Scientist: A lone tryptophan sits in this mostly helical site on ribonuclease VapC. What suits a nanobody aimed there?

The target is: MSVRNVVLDSSAWIEYILDGPNAGEYAKALQAPAERIIVPTVCIFEVYRSIERIVSVKEALAVTMSMQTFTVDILSEGRAREAAMISRTHALSTADAVIYATALAHNADLLTQDADFMKLPSVRYFKRSR

The starting nanobody is: EVQLVESGGGLVQPGGSLRLSCAASGYFFRNLVIGWYRQAPGKGREFVAAIDGGGSTKYADSVKGRFTISRDNSKNTVYLQMNSLRAEDTAVYYCAASYFFNAPPPYWGQGTQVTVSS

A model of the two together, with the target as the first chain:
């Protein structure tokens, strides 16, 4: 059957970049063809902010520019309305709802370690370790 | 910041061997994809080999079976063992670092010359 697209939520991106306990699982996913890895622009925002705080502006730019090699999904008017409905239906934060809406729009699995997504369809959940 | 320093280049006869080293420093070394690129005179820069933090490797077809990339995280160093060298392997070899296999590397070394000739 067809291979599904992949979306990582922001915490998954940050886990990979900072070499956290689940980084290996995300590294495997990121070996897929670049066009099948979908990056919501809200993830670029959250990764940039996090790496800027932890490391520097220079490194935040470098990593988020590198993320643009994948398929970047800009938050359109339509996606925003879809995300609003998802936020209400599944009690997700604004950012999480945008990310999940993006995964659904691209027929993608959402890879996450955030328990808020655990029971939702098309989610691959990785339990956080200490 | 990430810094990369190459060494091990030189003059070698056809059929010979060289081992290039790339010493890396800075934040993120363990999870960076470290690779080698080369540029021959009058040609564009081409991919040679890369290795990620987990040890997964990728090779250009032109070097497969002759070159081996390896990684020593205790020394923050990536090696390129080049065997069965040919004249067409003559180039400046650059170490480069990327966050992802599929992404152009944002970090580059200064290069080391490899010359395969008499």
């Amino acid at each position: 059957m067809s291979v599904r697209n992949v979306v990582l939520d922001s915490s998954a991106w940050i886990e990979y970049i900072l070499d956290g306990p689940n980084a290996g699982e995300y590294a495997k996913a990121l070996q897929a063809p670049a066009e099948r890895i979908i990056v919501p622009t809200v993830c670029i925002f959250e990764v940039y902010r996090s790496i800027e705080r932890i490391v520097s502006v220079k490194e935040a730019l470098a990593v988020t520019m590198s993320m643009q090699t994948f398929t970047v999904d800009i938050l359109s008017e339509g996606r925003a309305r879809e995300a609003a409905m998802i936020s209400r239906t599944h009690a997700l934060s604004t950012a999480d709802a945008v990310i999940y809406a993006t995964a659904l729009a691209h027929n993608a699995d959402l890879l996450t370690q955030d328990a808020d997504f655990m029971k939702l369809p098309s989610v691959r959940y990785f339990k956080r370790s200490r | 910041e990430v810094q990369l320093v190459e060494s091990g280049g030189g003059l070698v006869q056809p059929g010979g061997s060289l081992r290039l080293s790339c010493a890396a420093s800075g934040y993120f070394f363990r999870n960076l994809v470290i690779g080698w690129y080369r540029q021959a005179p009058g040609k564009g820069r081409e991919f040679v080999a890369a290795i990620d933090g987990g040890g997964s490797t990728k090779y250009a077809d032109s070097v497969k079976g002759r070159f081996t990339i390896s990684r020593d995280n205790s020394k923050n160093t990536v090696y390129l063992q080049m065997n069965s060298l040919r004249a067409e392997d003559t180039a400046v070899y650059y170490c480069a670092a990327s966050y992802f296999f599929n992404a152009p590397p944002p970090y580059w070394g200064q290069g080391t010359q490899v010359t395969v000739s008499s």

Colleague: That is the target's Trp13, touched by the binder's CDR3 loop. Every structure and every gain, loss or tie here is computed, not measured. Numbering is sequential along each chain, with no antibody scheme. Each variant mutates the best binder so far, the parent.

Scientist: What about leucine in place of Phe100 and isoleucine in place of Asn102, both in CDR3?

Colleague: Phe100 nestles among the target's Trp13, Tyr16, Leu30, Ser66, Met67 and Phe70, while Asn102 hydrogen-bonds to its Ala32 and Thr69. The variant is far inferior by the score. No reliable pose emerges; leucine may underfill the pocket, but either mutation could be responsible.

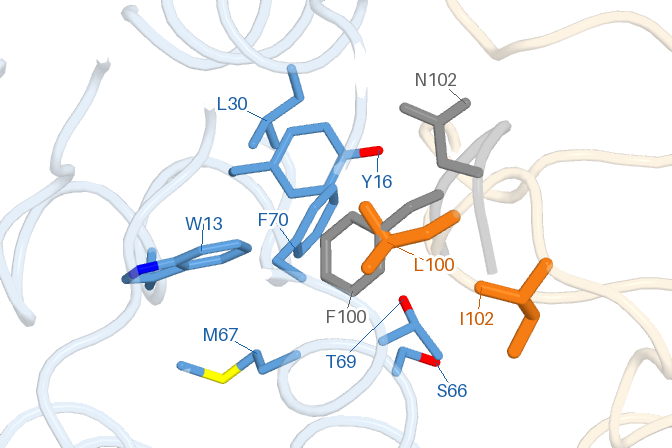
Leu100 and Ile102 near target Trp13, Tyr16 and Phe70, with old side chains gray, new ones orange and target residues blue. The close-ups each come from a single predicted structure, whose polar contacts are dashed; the description keeps to bonds found in a majority of the models.

Scientist: And arginine in place of Asn31 in CDR1, with glutamine in place of Asp52 in CDR2?

Colleague: Asn31 hydrogen-bonds to the target's Tyr16 backbone, and Asp52 to its Gln31. The result is about level, so the parent stays. Arg31 trades the backbone bond for packing and a salt bridge with target Asp19, perhaps an even exchange, while Gln52 preserves the other bond.

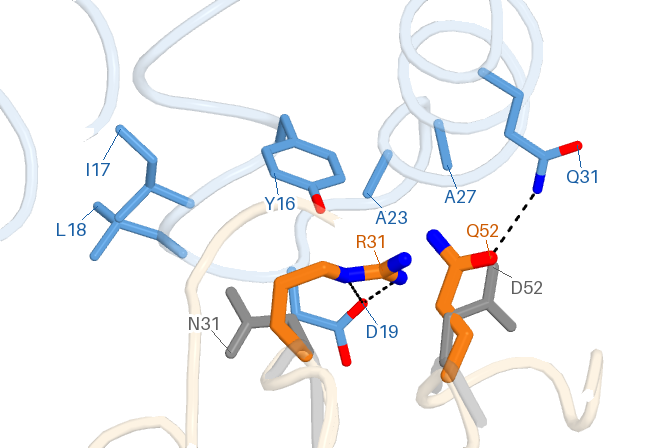
Arg31 and Gln52 near target Tyr16, Asp19 and Gln31.

Scientist: Isoleucine in place of Asn102, with threonine in place of Ala103?

Colleague: Asn102 bonds to target Ala32 and Thr69, and Ala103 rests against target Ser66 and Thr69. By the score, this pair is far inferior. Thr103 keeps that packing, but Ile102 lies against target Ala34 and Phe70 without hydrogen bonds, which may be the cost.

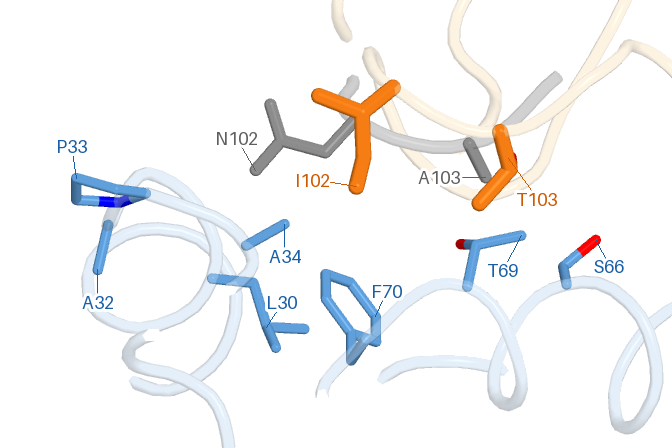
Ile102 and Thr103 near target Ala34, Ser66, Thr69 and Phe70.

Scientist: How about isoleucine in place of Phe100 and tyrosine in place of Phe101?

Colleague: Phe100 occupies the pocket by target Trp13, whereas Phe101 only grazes target Gln31. The variant is far inferior. There is no dependable pose to interpret, though both variants lacking the ring at 100 fare badly, suggesting the pocket prefers a broad aromatic group.

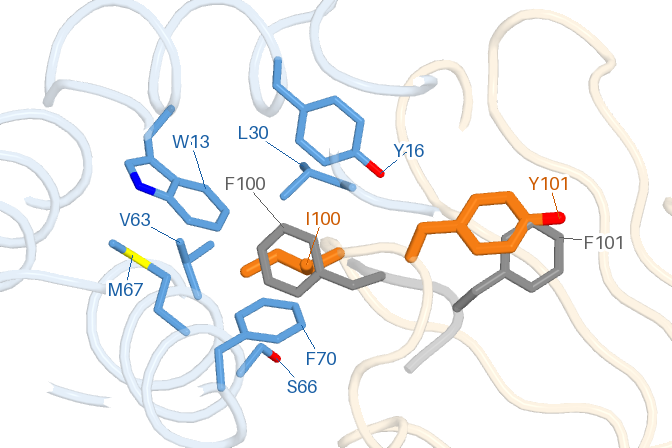
Ile100 and Tyr101 with target Trp13, Tyr16 and Met67.

Scientist: Isoleucine in place of Phe101, alone?

Colleague: The old ring just brushes target Gln31. The score hardly moves, and the parent stands. Ile101 packs against that glutamine while binder Ala103 leaves target Ser66, possibly offsetting changes.

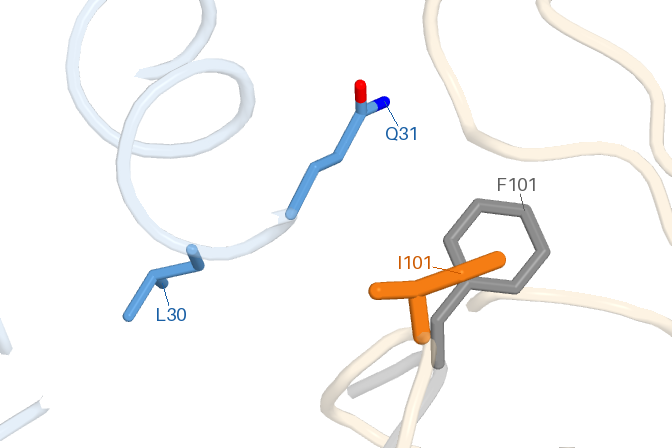
Ile101 beside target Leu30 and Gln31.

Scientist: Asparagine in place of Arg30 in CDR1, plus tyrosine in place of Ala103?

Colleague: Arg30 skims target Asp19, and Ala103 sits against target Ser66 and Thr69. This comes out far inferior. Asn30 still skims the aspartate, but Tyr103 finds no lasting contact, so the ring may be too bulky where a methyl group fits.

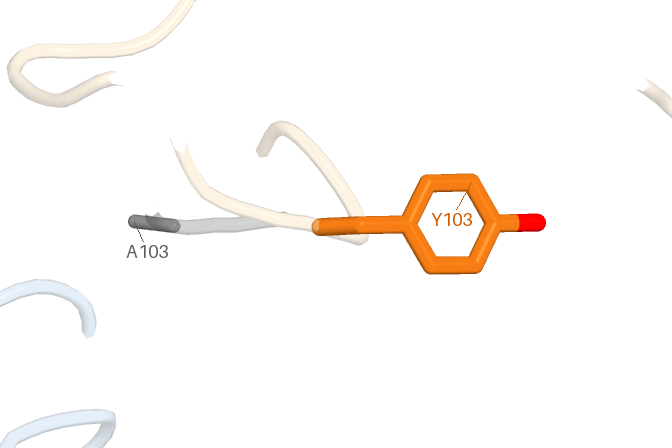
Tyrosine in place of Ala103, with the old binder overlaid on the new pose.

Scientist: What does lysine in place of Tyr99 do?

Colleague: This CDR3 tyrosine covers the target's Ala62, Val63 and Ser66, hydrogen-bonds to its Glu59, and makes a backbone bond to its Tyr16. Lysine is far inferior by the score. The binder cannot be placed confidently; a flexible, charged chain probably substitutes poorly for a ring on this largely nonpolar patch.

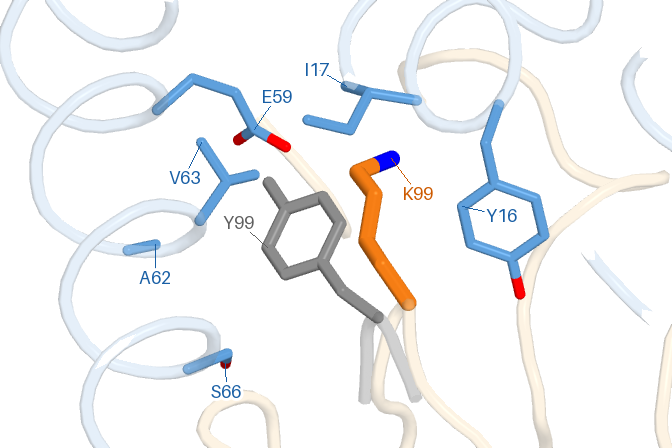
Lys99 with target Glu59, Ala62, Val63 and Ser66.

Scientist: And tyrosine in place of Gly54?

Colleague: That CDR2 glycine has no stable contact. The variant is superior by the score and becomes the parent. Tyr54 lies across target Ala23, Gly24 and Ala27 and hydrogen-bonds to target Asp19. Those small helix residues likely leave room for a flat ring, with a polar partner nearby.

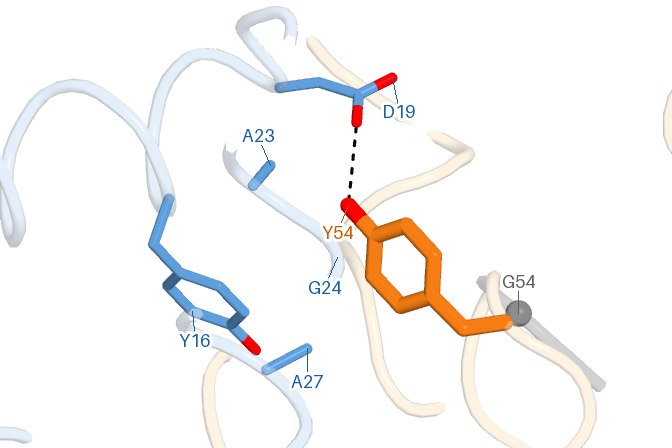
Tyr54 near target Asp19, Ala23, Gly24 and Ala27.

Scientist: What of isoleucine in place of Phe101 on this parent?

Colleague: Phe101 now rests against target Gln31. The two designs are about equal, so the mutation is not kept. Isoleucine makes the same contact, suggesting a ring is unnecessary here.

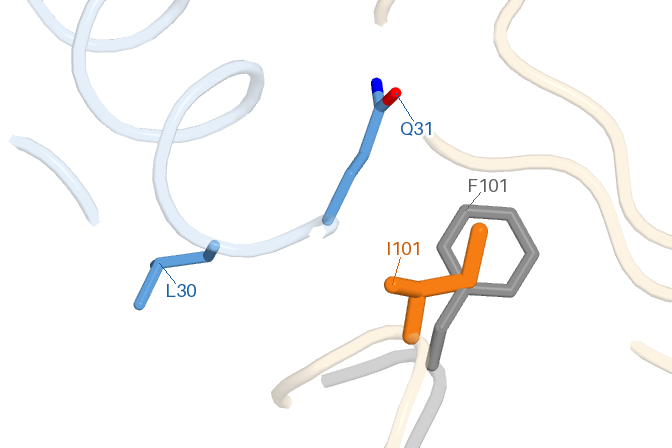
Ile101 with target Leu30 and Gln31.

Scientist: Leucine in place of Tyr27, in CDR1?

Colleague: Tyr27 leans on target Val55. It is roughly a tie, leaving the parent unchanged. Leu27 loses that contact while binder Phe29 reaches target Glu59, so the loss seems minor or compensated.

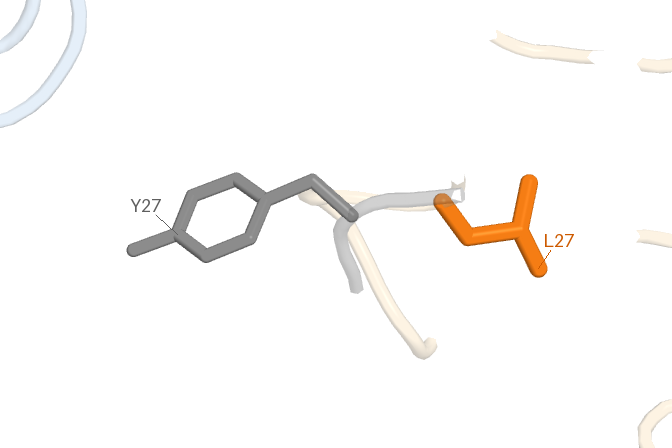
Leucine in place of Tyr27, with the old binder overlaid on the new pose.

Scientist: Tyrosine in place of Gly53, together with isoleucine in place of Phe101?

Colleague: Gly53, in CDR2, has no consistent contact, and Phe101 meets target Gln31. By the score the pair is superior, and both carry forward. Ile101 keeps its contact, and Tyr53 only grazes target Asp19. Elsewhere, binder Phe29 gains target Leu18 and Glu59, and Tyr54 gains target Tyr16, though Tyr107 loses its bond to target Glu59. Since isoleucine alone is neutral, Tyr53 probably contributes, perhaps by settling neighboring loops.

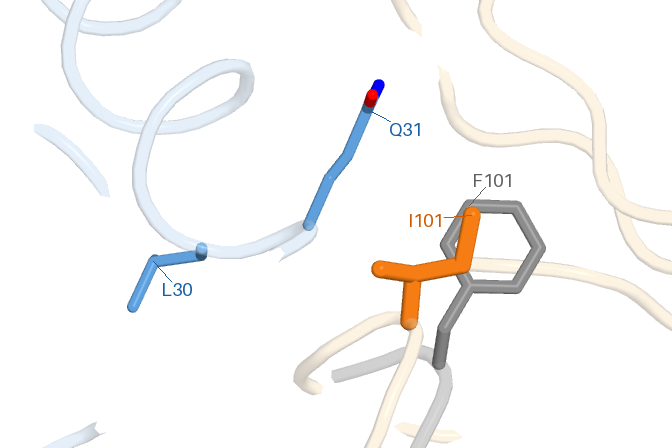
Ile101 next to target Leu30 and Gln31.

Scientist: Glycine in place of Tyr54, with tryptophan in place of Tyr107 in CDR3?

Colleague: Tyr54 spans the target's Tyr16, Asp19, Ala23, Gly24 and Ala27, while Tyr107 scarcely reaches its Ala62. This variant is inferior. Neither new residue holds a contact, and the salt bridge that binder Arg30 now makes with target Asp19 disappears. Losing Tyr54 is the likelier cause, given its benefit alone.

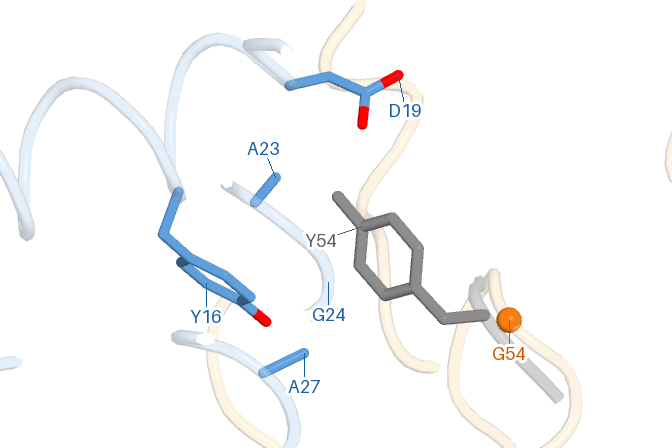
Gly54 with target Tyr16, Asp19 and Ala23.

Scientist: Leucine in place of Phe29 and tryptophan in place of Asn102?

Colleague: Phe29, in CDR1, presses on target Ile17, Leu18 and Glu59; Asn102 now bonds to the target backbone at Gln31 and Ala32. The combination proves far inferior. Trp102 still makes hydrogen bonds, but Leu29 loses its hold and Tyr54 sheds some packing. Removing the CDR1 ring may be costly, though tryptophan's bulk could also matter.

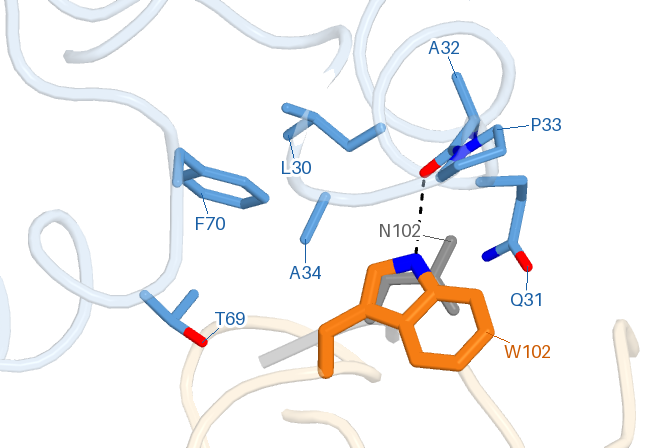
Trp102 near target Ala32, Ala34 and Thr69.

Scientist: What about arginine in place of Phe28 and asparagine in place of Phe29?

Colleague: Phe28 touches target Val55, and Phe29 covers target Ile17 and Leu18. The result is far inferior by the score. Arg28 still reaches the valine, but Asn29 retains only the isoleucine, bonding to its backbone. Polar side chains probably cover this greasy patch poorly.

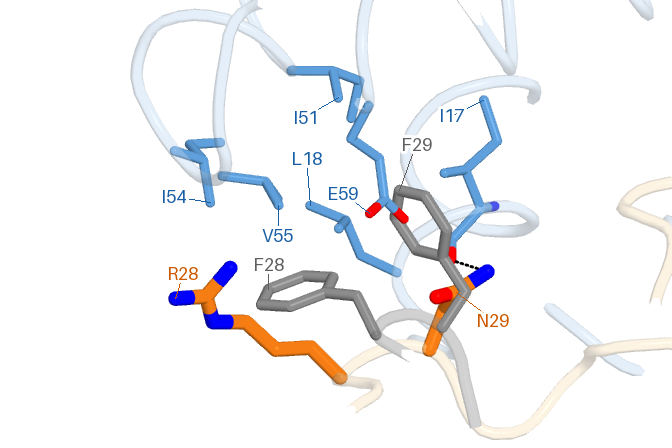
Arg28 and Asn29 near target Ile17, Leu18 and Val55.

Scientist: Serine in place of Asn31, with phenylalanine in place of Tyr99?

Colleague: Both old residues hydrogen-bond to target Tyr16, and Asn31 also touches target Asp19. Against the parent, this is far inferior. Phe99 preserves tyrosine's contacts, but Ser31 bonds to the target's Ile17 backbone instead, and binder Phe28 displaces Phe29 from target Ile17 and Leu18. That CDR1 shift may explain the drop.

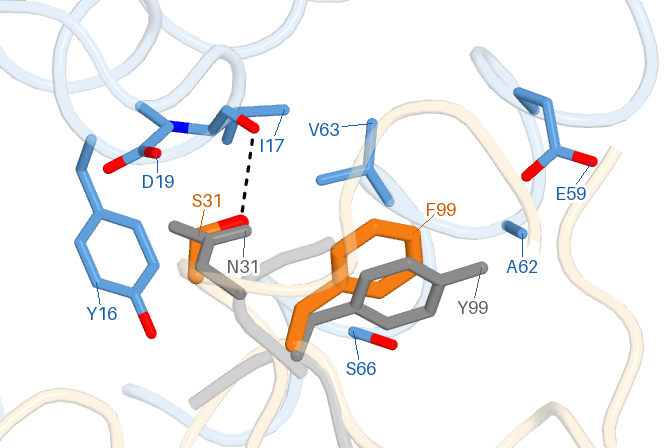
Ser31 and Phe99 with target Tyr16, Ile17 and Val63.

Scientist: Phenylalanine in place of Asn31, and asparagine in place of Tyr53?

Colleague: Asn31 holds the target's Tyr16 backbone, while Tyr53 brushes its Asp19. The variant is inferior by the score. Asn53 gains a hydrogen bond to that aspartate, but Phe31 loses the backbone bond and Phe29 leaves target Ile17 and Leu18. Asn31 may help position CDR1, although no variant changes it alone.

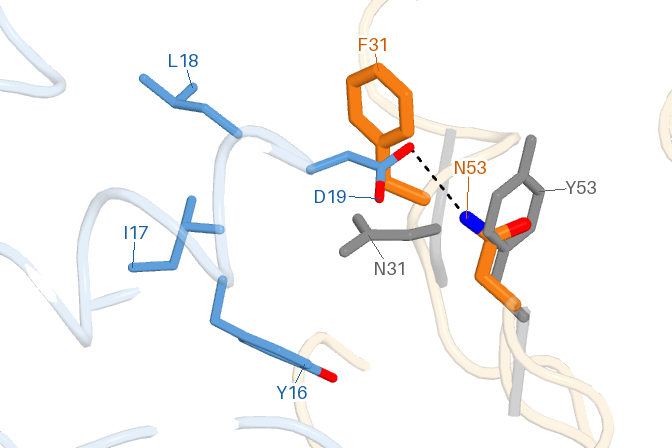
Phe31 and Asn53 near target Tyr16 and Asp19.

Scientist: Glycine in place of Ser56, with phenylalanine in place of Tyr99?

Colleague: Ser56, in CDR2, hydrogen-bonds to target Gln31. Tyr99 covers the target's Ala62, Val63 and Ser66 but no longer bonds to its Glu59. This pair is superior by the score, and both are kept. Phe99 retains the contacts and Gly56 merely grazes the glutamine, so the contacts do not explain the gain, and neither mutation can take sole credit.

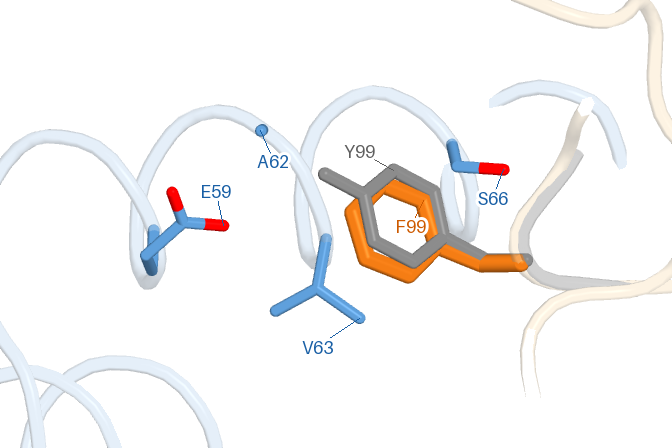
Phe99 with target Glu59, Ala62, Val63 and Ser66.

Scientist: Which design is best overall?

Colleague: That one, carrying Tyr53, Tyr54, Gly56, Phe99 and Ile101. It is far superior to the start by the score, with a confidently predicted interface.

Its sequence is: EVQLVESGGGLVQPGGSLRLSCAASGYFFRNLVIGWYRQAPGKGREFVAAIDYYGGTKYADSVKGRFTISRDNSKNTVYLQMNSLRAEDTAVYYCAASFFINAPPPYWGQGTQVTVSS

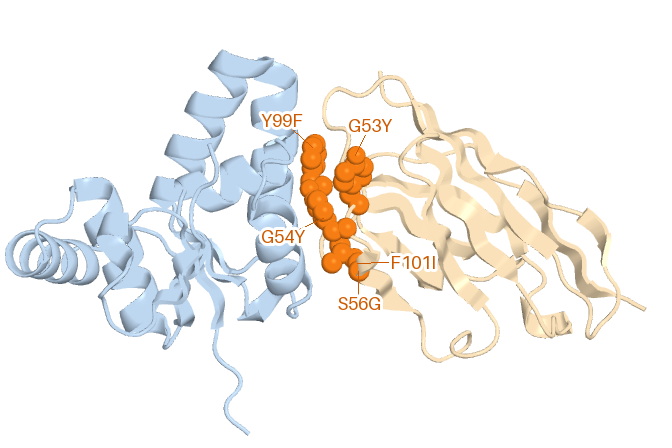
The final complex, with the target pale blue, the binder pale orange and side chains that differ from the start as orange spheres.

Scientist: So what does this target want from a binder?

Colleague: The predictions favor aromatic rings on its nonpolar patches: Phe100 in the pocket by target Trp13, phenylalanine or tyrosine at 99 over target Ala62 and Val63, Phe29 on target Ile17 and Leu18, and Tyr54 across the small helix residues near target Asp19, with Tyr53 alongside. Around these they favor polar partners, with Asn31 and Asn102 bonding to target backbone and Arg30 pairing with target Asp19. Binder position 27 tolerates leucine, and 101 isoleucine. The predictions disfavor lysine at 99 and, on the weaker evidence of paired mutations, losing the ring at 29, 54 or 100, or adding bulk at 102 or 103.